# Fitting an antibody to a mixed surface on 8-oxo-dGTP diphosphatase

A surface that mixes hydrophobic side chains, charges and exposed backbone poses a chemical problem: covering the nonpolar groups also strips water from their polar neighbours, which then need new partners. Such a site on 8-oxo-dGTP diphosphatase from the Terrabacteria group was the target for a ranked series of antibody Fv variants. All structures and changes in binding came from computation, and none was measured.

Target sequence: MKAINVVGAVIQNEQGEILCALRSSTMSMPNLWEFPGGKIKEGEAPEEALVREIQEELGCRLQVGELVANIVHEYPTIKVRLLTYHAKIIEGEPKALEHAELRWVSKDHLTSIEWAPADLPTVARVVE

Starting design: VH: QVQLVQSGAEVKKPGSSVKVSCKASGYTFTDSSINWVRQAPGQGLEYLGIILVKRDDKNYNEKFKGRVTITADKSTSTAYMELSSLRSEDTAVYYCARRLLLIKSPGENSEVWGQGTMVTVSS VL: DVVMTQSPLSLPVTLGQPASISCRSSQSLVDPYNPGLVYWFQQRPGQSPRRLIYQTSNRASGVPDRFSGSGSGTDFTLKISRVEAEDVGVYYCMQRFVSPYTFGQGTKLEIK

Modelled complex:
């Protein structure tokens, strides 16, 4: 069974808001909200992958914190694992380099946006 | 109360253009996408394209590439769909539909449709 | 483009009885990261469409609980547990997995 490992960042600012990224109209699953992140490369630690992906997508430097969720989805021919981490931006301002929009959202409103389905378990953990 | 009010019915000649307006009220216009869908008489729904109002992020159904233009005017909270080089098969009701990207009030309907605009293309 | 095929295209139902509408996509609407993205709409006679179900199984705000959605991969279903007179209309499935969004042909639900 083929395995794909993905990381995502639950980035929180000093006001306790969470950075949400809107998928562009030309991506698959267009115009759904997601936690920014991406695939882990072979030989790359999850935290390293997250720092790299956030630099690529947001143009800022990330400090990776504790694991939020380790979610596994099994399909007939493939296994997908999503690892999400608490995180903070330690340098730079986030820019929508690949996404249609970035938005700081209070925890009270996280369930009031339409998420990419893979991120729903992490959202549930964040709003607990 | 959230409303999308579209411009009135139009009768057009083949080869001309039509511009349908969709005026939004009762919510923050820049917090939404506006989707355009048409329905030929007695037929199903066909997607035309989308605009994310805040940053003008757009995508068109490639079937209509080059003939459809979707825009938004933030100062008037109005979206527009323009279809050029009209043909008789473009006769349809044209709908705008708002999808709210951030819901600020519990229970708010995230998707609201306009009333539709009949466009008739005939000689 | 992804083709969405609905069955049946015409659905006469006795008032108070259940109804079921099938929607099949020409390709899987599930990718390695996310489950299927199928939406269901209702269009009552003379009205604009209204969203009933988003992301396969979630009811939109204000939609009665007699409506439910399910499915995965290429096969998706809308069910009405007890059909009421107000349920007359045409039902459309739609995929939002890839652009352009595409609708099924519609299923006309009638009483009797």

The prefixes H: and L: mark the antibody's heavy and light chains, and unprefixed residues belong to the target. Numbering is sequential along each chain. Each round was built on, and compared with, the best variant so far, called the working design.

## Round 1. L:Tyr33Leu

L:Tyr33, in CDR-L1, rested against the strand residues Val6 and Val80. With leucine in its place, predicted affinity increased, and the swap was kept. Leucine held both valines and also reached Leu82, suggesting that a branched aliphatic group fitted this nonpolar patch better than a phenol.

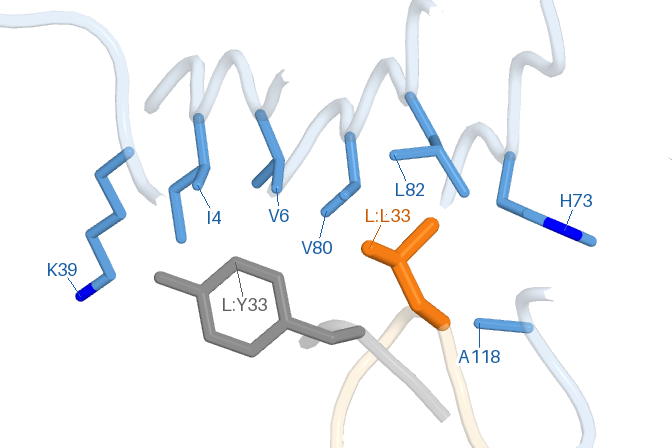
L:Tyr33Leu near Val6, Val80 and Leu82, with the old side chain gray, the new one orange and target residues blue. Each close-up shows one of several predicted models, with close polar atoms joined by dashes; a bond that most other predictions lack is treated as absent in the text.

## Round 2. H:Leu102Phe and L:Arg96Asn

H:Leu102 in CDR-H3 touched Arg103 and Ile113, while L:Arg96 in CDR-L3 hydrogen-bonded to the Pro30 backbone and formed a salt bridge with Glu114. The paired swaps were predicted to be advantageous, and both entered the working design.

Phenylalanine extended the packing to Val105 and His109, whereas asparagine only grazed Met29 and Pro30. The added burial may have outweighed the lost polar bonds, but neither swap was tested alone.

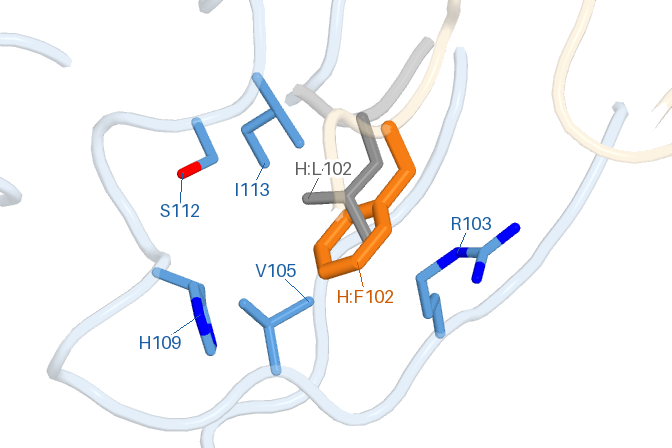
H:Leu102Phe among Arg103, Val105, His109 and Ile113.

## Round 3. L:Pro32Glu

L:Pro32 lay against Val80, with its backbone hydrogen-bonded to Tyr75. Glutamate left predicted binding essentially unchanged and was not adopted. It traded those contacts for a salt bridge with Lys39, apparently an even exchange.

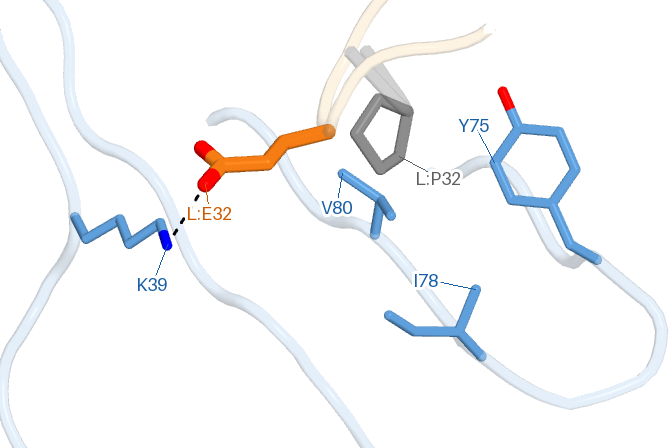
L:Pro32Glu with Lys39, Tyr75 and Val80.

## Round 4. L:Phe97Ile

L:Phe97 leaned on Met29, and their backbones shared a hydrogen bond. Isoleucine was predicted to be tolerated without benefit, so phenylalanine stayed. The backbone bond survived while the packing disappeared, which implied that the ring contributed little.

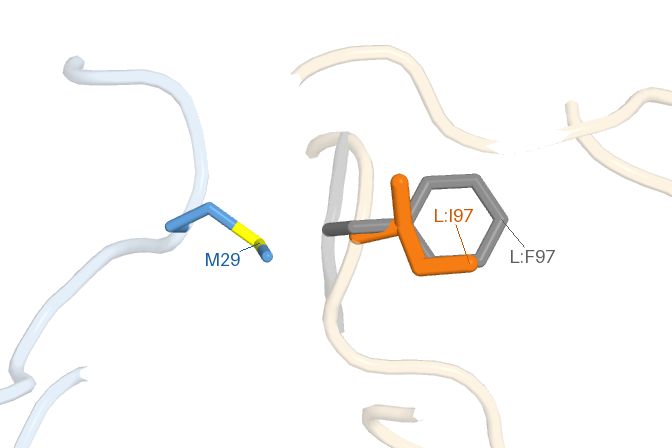
L:Phe97Ile beside Met29.

## Round 5. H:Arg99His and H:Ile103Pro

In CDR-H3, H:Arg99 bonded to the Asn31 backbone and paired with the charge of Glu114, while H:Ile103 made a main-chain hydrogen bond with Ser112. Predicted binding was improved by the two swaps together, and both were carried forward.

Histidine lay against Asn31 and hydrogen-bonded to Glu114. Proline contacted Ser112 and Ile113, with its backbone bonded to His109. Elsewhere, H:Ser33 gained a hydrogen bond to Asn31 and L:Tyr39 lost one to Glu114. A compact polar residue and a stiffer loop might each have helped, although their contributions were not separated.

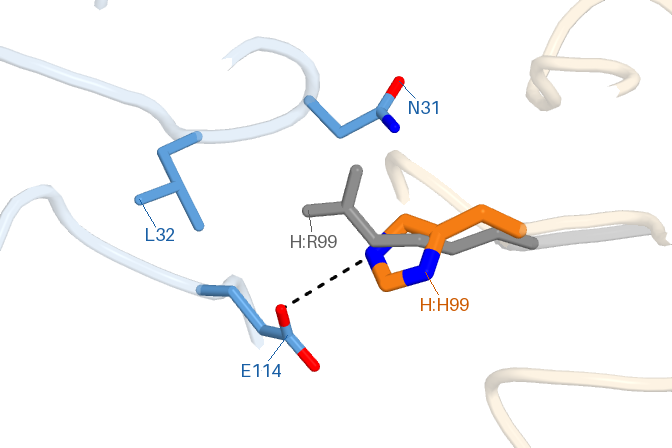
H:Arg99His with Asn31, Leu32 and Glu114.

## Round 6. H:Ser33Asp

H:Ser33 in CDR-H1 now hydrogen-bonded to Asn31. On its replacement by aspartate, predicted affinity decreased sharply, and serine was retained. Aspartate touched Asn31 without bonding to it, the antibody shifted on the target, and H:Asn59 lost its bond to the Ser25 backbone. Confining an unpaired carboxylate here was probably costly.

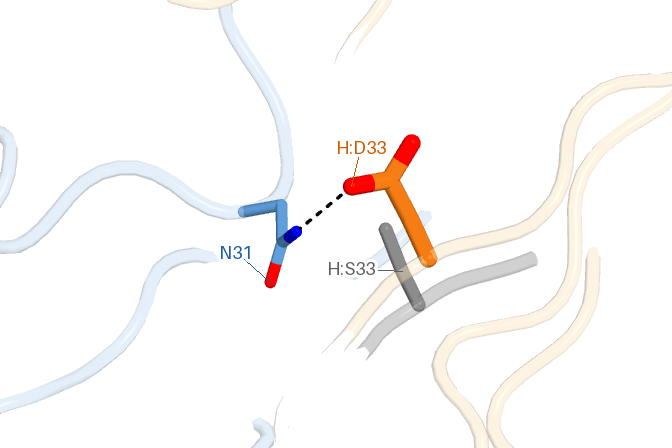
H:Ser33Asp next to Asn31.

## Round 7. H:Arg55Asp

From CDR-H2, H:Arg55 hydrogen-bonded to the target backbone at Ala96, His99 and Ala100. The predicted effect of aspartate was negative, and it was discarded. The short acid could not donate those bonds and sat near Glu101, where repulsion likely added to the loss.

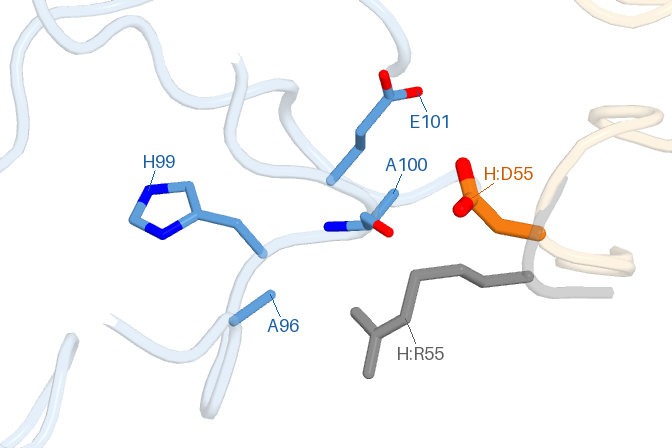
H:Arg55Asp near the target's Ala96, His99, Ala100 and Glu101.

## Round 8. H:His99Phe

H:His99 touched Asn31 and hydrogen-bonded to Glu114. Phenylalanine was predicted to be severely damaging, so histidine remained. The new ring found no stable contact with the target, and the bond between H:Ser33 and Asn31 was also lost. The position appeared to need hydrogen-bonding ability, which histidine and arginine both offered.

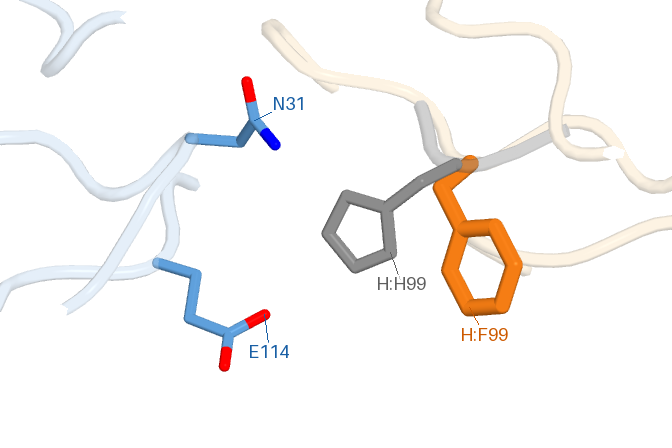
H:His99Phe with Asn31 and Glu114.

## Round 9. H:Phe102Glu

H:Phe102 nestled among Arg103, Val105, His109 and Ile113. Predicted binding was greatly reduced with glutamate, and the working design stood. The acid formed a salt bridge with Arg103 but gave up the other contacts, so an ion pair seemed a poor substitute for nonpolar burial.

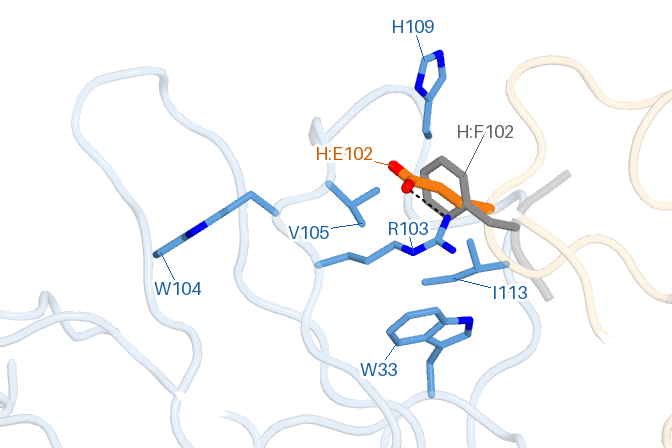
H:Phe102Glu among Arg103, Val105, His109 and Ile113.

## Round 10. H:His99Arg and L:Leu33Phe

H:His99 engaged Asn31 and Glu114, while L:Leu33 sat on Val6 and Val80. The combined swaps were expected to hurt binding, and neither was kept.

Arginine bonded to the Asn31 backbone without recovering its earlier salt bridge to Glu114, and H:Ser33 lost its bond to Asn31. Phenylalanine spread beyond the valines to Arg81, Leu82 and Ala118. Broader contact thus did not ensure a gain, though the loss could not be assigned to either swap.

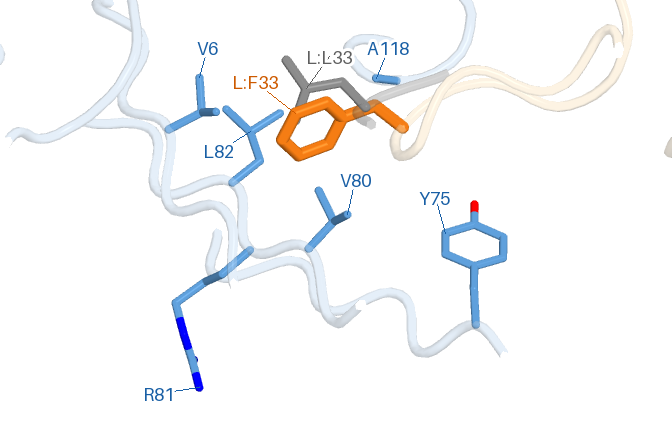
L:Leu33Phe against Val6, Val80, Arg81, Leu82 and Ala118.

## Round 11. H:Asp57Tyr

H:Asp57 contacted Ser24 and Ala100 and hydrogen-bonded to both the side chain and backbone of Ser25. Predicted affinity decreased with tyrosine, which was set aside. The Ser25 bonds persisted, but close packing with both serines was lost, as was the bond from H:Ser33 to Asn31. The bulky ring may have unsettled the fit around this loop.

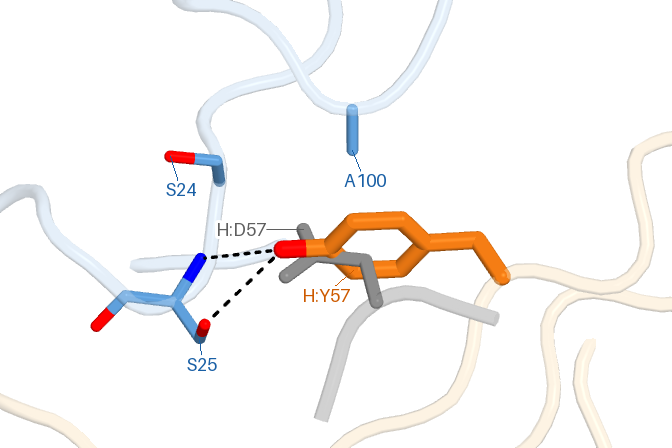
H:Asp57Tyr beside Ser24, Ser25 and Ala100.

## Round 12. H:Leu52Arg

H:Leu52 in CDR-H2 touched Leu22 and Ser25. Arginine had a strongly negative predicted effect and was rejected. It formed hydrogen bonds to Asn31 and the Arg23 backbone, yet H:Ser33 lost its bond to Asn31 and H:Arg55 its bond to Ala96. Accommodating a long, charged side chain probably cost more than the new bonds returned.

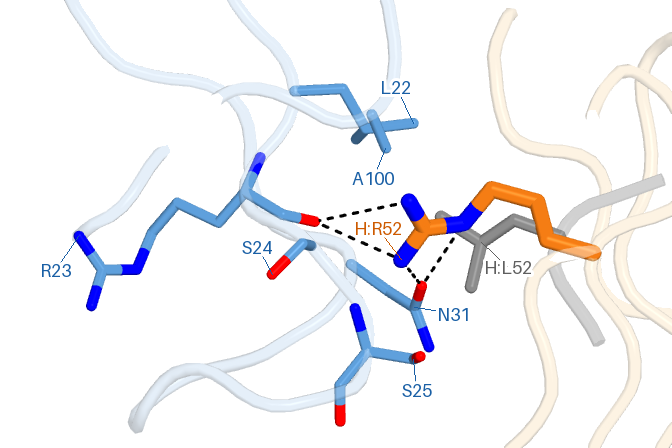
H:Leu52Arg with Leu22, Arg23, Asn31 and Ala100.

## Round 13. H:Leu52Ile

H:Leu52, still against Leu22 and Ser25, was next exchanged for its isomer. This swap was expected to help binding and joined the working design. Isoleucine contacted Ser24, Ser25 and Ala100, suggesting that branching nearer the backbone suited the local shape without adding bulk or charge.

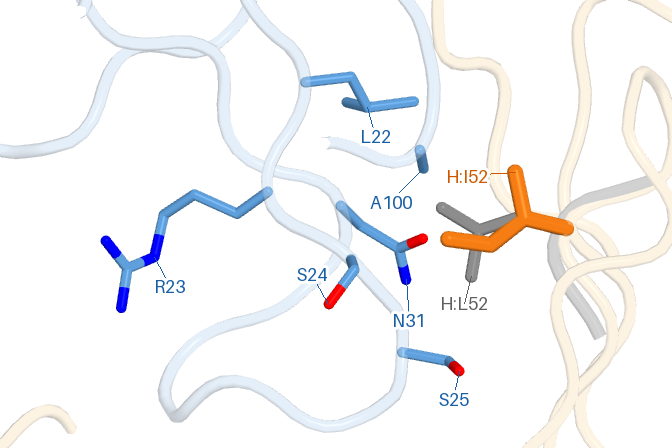
H:Leu52Ile with Leu22, Ser24, Ser25 and Ala100.

## Round 14. H:Asp31Ser and L:Pro35Gln

H:Asp31 in CDR-H1 formed a salt bridge with Arg103, whereas L:Pro35 in CDR-L1 merely brushed Tyr75. Together the swaps were predicted to be damaging, and both were dropped.

Serine scarcely reached Arg103, glutamine only skimmed Tyr75 and Pro117, and L:Gln55 lost its hydrogen bond to Glu114. The missing salt bridge was a plausible cause, but the pairing left this unresolved.

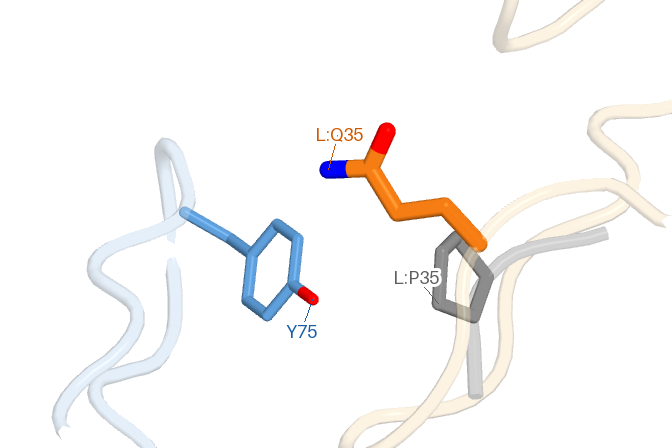
L:Pro35Gln near Tyr75.

## Round 15. L:Phe97Leu

By this stage L:Phe97 touched both Ser28 and Met29. Predicted binding was about the same with leucine, and the working design was left as it was. Leucine retained only the Met29 contact, again suggesting that the ring was dispensable.

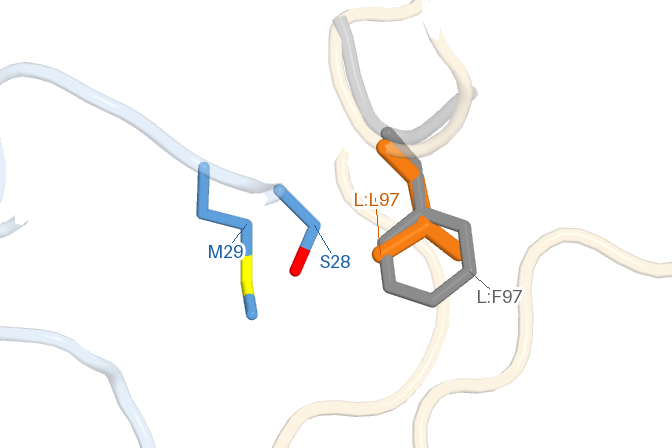
L:Phe97Leu beside Ser28 and Met29.

## Round 16. H:Phe102Ile

H:Phe102 lay across Arg103, Val105 and Ile113. With isoleucine, predicted binding was reduced, so phenylalanine was retained. The smaller residue touched Trp33 and Arg103 but missed Val105 and Ile113, and H:His99 lost its bond to Glu114. Reach appeared to matter here alongside hydrophobicity.

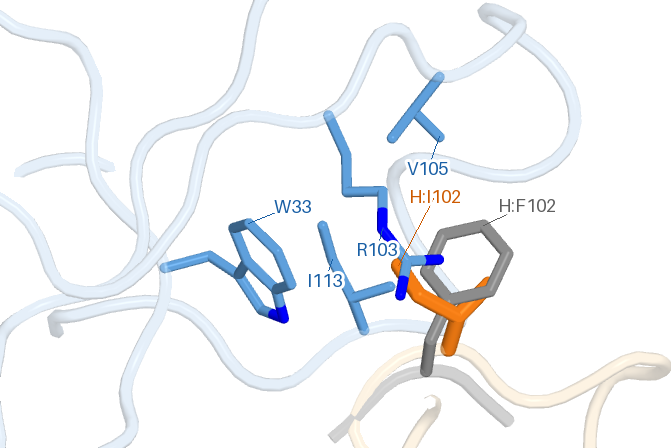
H:Phe102Ile among Trp33, Arg103, Val105 and Ile113.

## The final design and the preferences of the site

The best design was that of round 13, whose predicted binding was greatly improved over the start. It carried H:Leu52Ile, H:Arg99His, H:Leu102Phe, H:Ile103Pro, L:Tyr33Leu and L:Arg96Asn.

Final design: VH: QVQLVQSGAEVKKPGSSVKVSCKASGYTFTDSSINWVRQAPGQGLEYLGIIIVKRDDKNYNEKFKGRVTITADKSTSTAYMELSSLRSEDTAVYYCARHLLFPKSPGENSEVWGQGTMVTVSS VL: DVVMTQSPLSLPVTLGQPASISCRSSQSLVDPLNPGLVYWFQQRPGQSPRRLIYQTSNRASGVPDRFSGSGSGTDFTLKISRVEAEDVGVYYCMQNFVSPYTFGQGTKLEIK

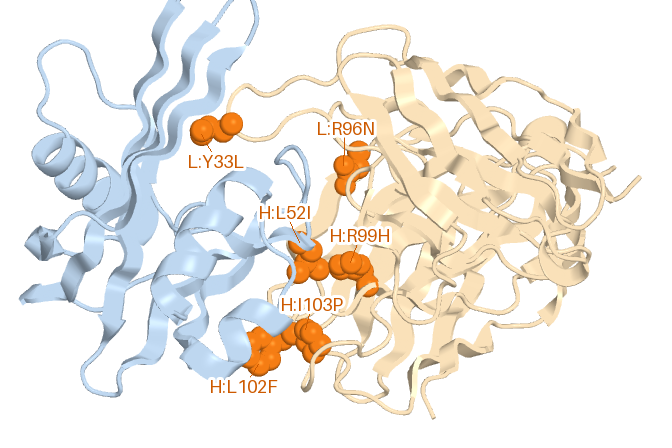
The whole final complex, with the target pale blue, the antibody pale orange and side chains that differ from the start as orange spheres.

The predictions favored nonpolar side chains matched to the local shape: an aromatic ring at H:102 spanning Val105 and Ile113, leucine over tyrosine at L:33 on Val6 and Val80, and isoleucine at H:52 beside Ser24 and Ser25.

At the polar positions they favored serine at H:33 for Asn31, a hydrogen-bonding residue such as histidine at H:99 for Glu114, arginine at H:55 for the backbone around Ala100, and a compact aspartate at H:57 for Ser25. Support for H:Asp31, H:Pro103 and L:Asn96 came only from paired swaps. L:97 accepted other hydrophobic residues, and L:32 accepted glutamate.

The changes most clearly to avoid were a new charge at H:33, H:52 or H:102 and a nonpolar ring at H:99, followed by an acid facing Glu101, extra bulk at H:57 and a shorter side chain at H:102. Overall, the predictions favored close nonpolar packing that preserved the hydrogen bonds around Ser25, Asn31 and Glu114.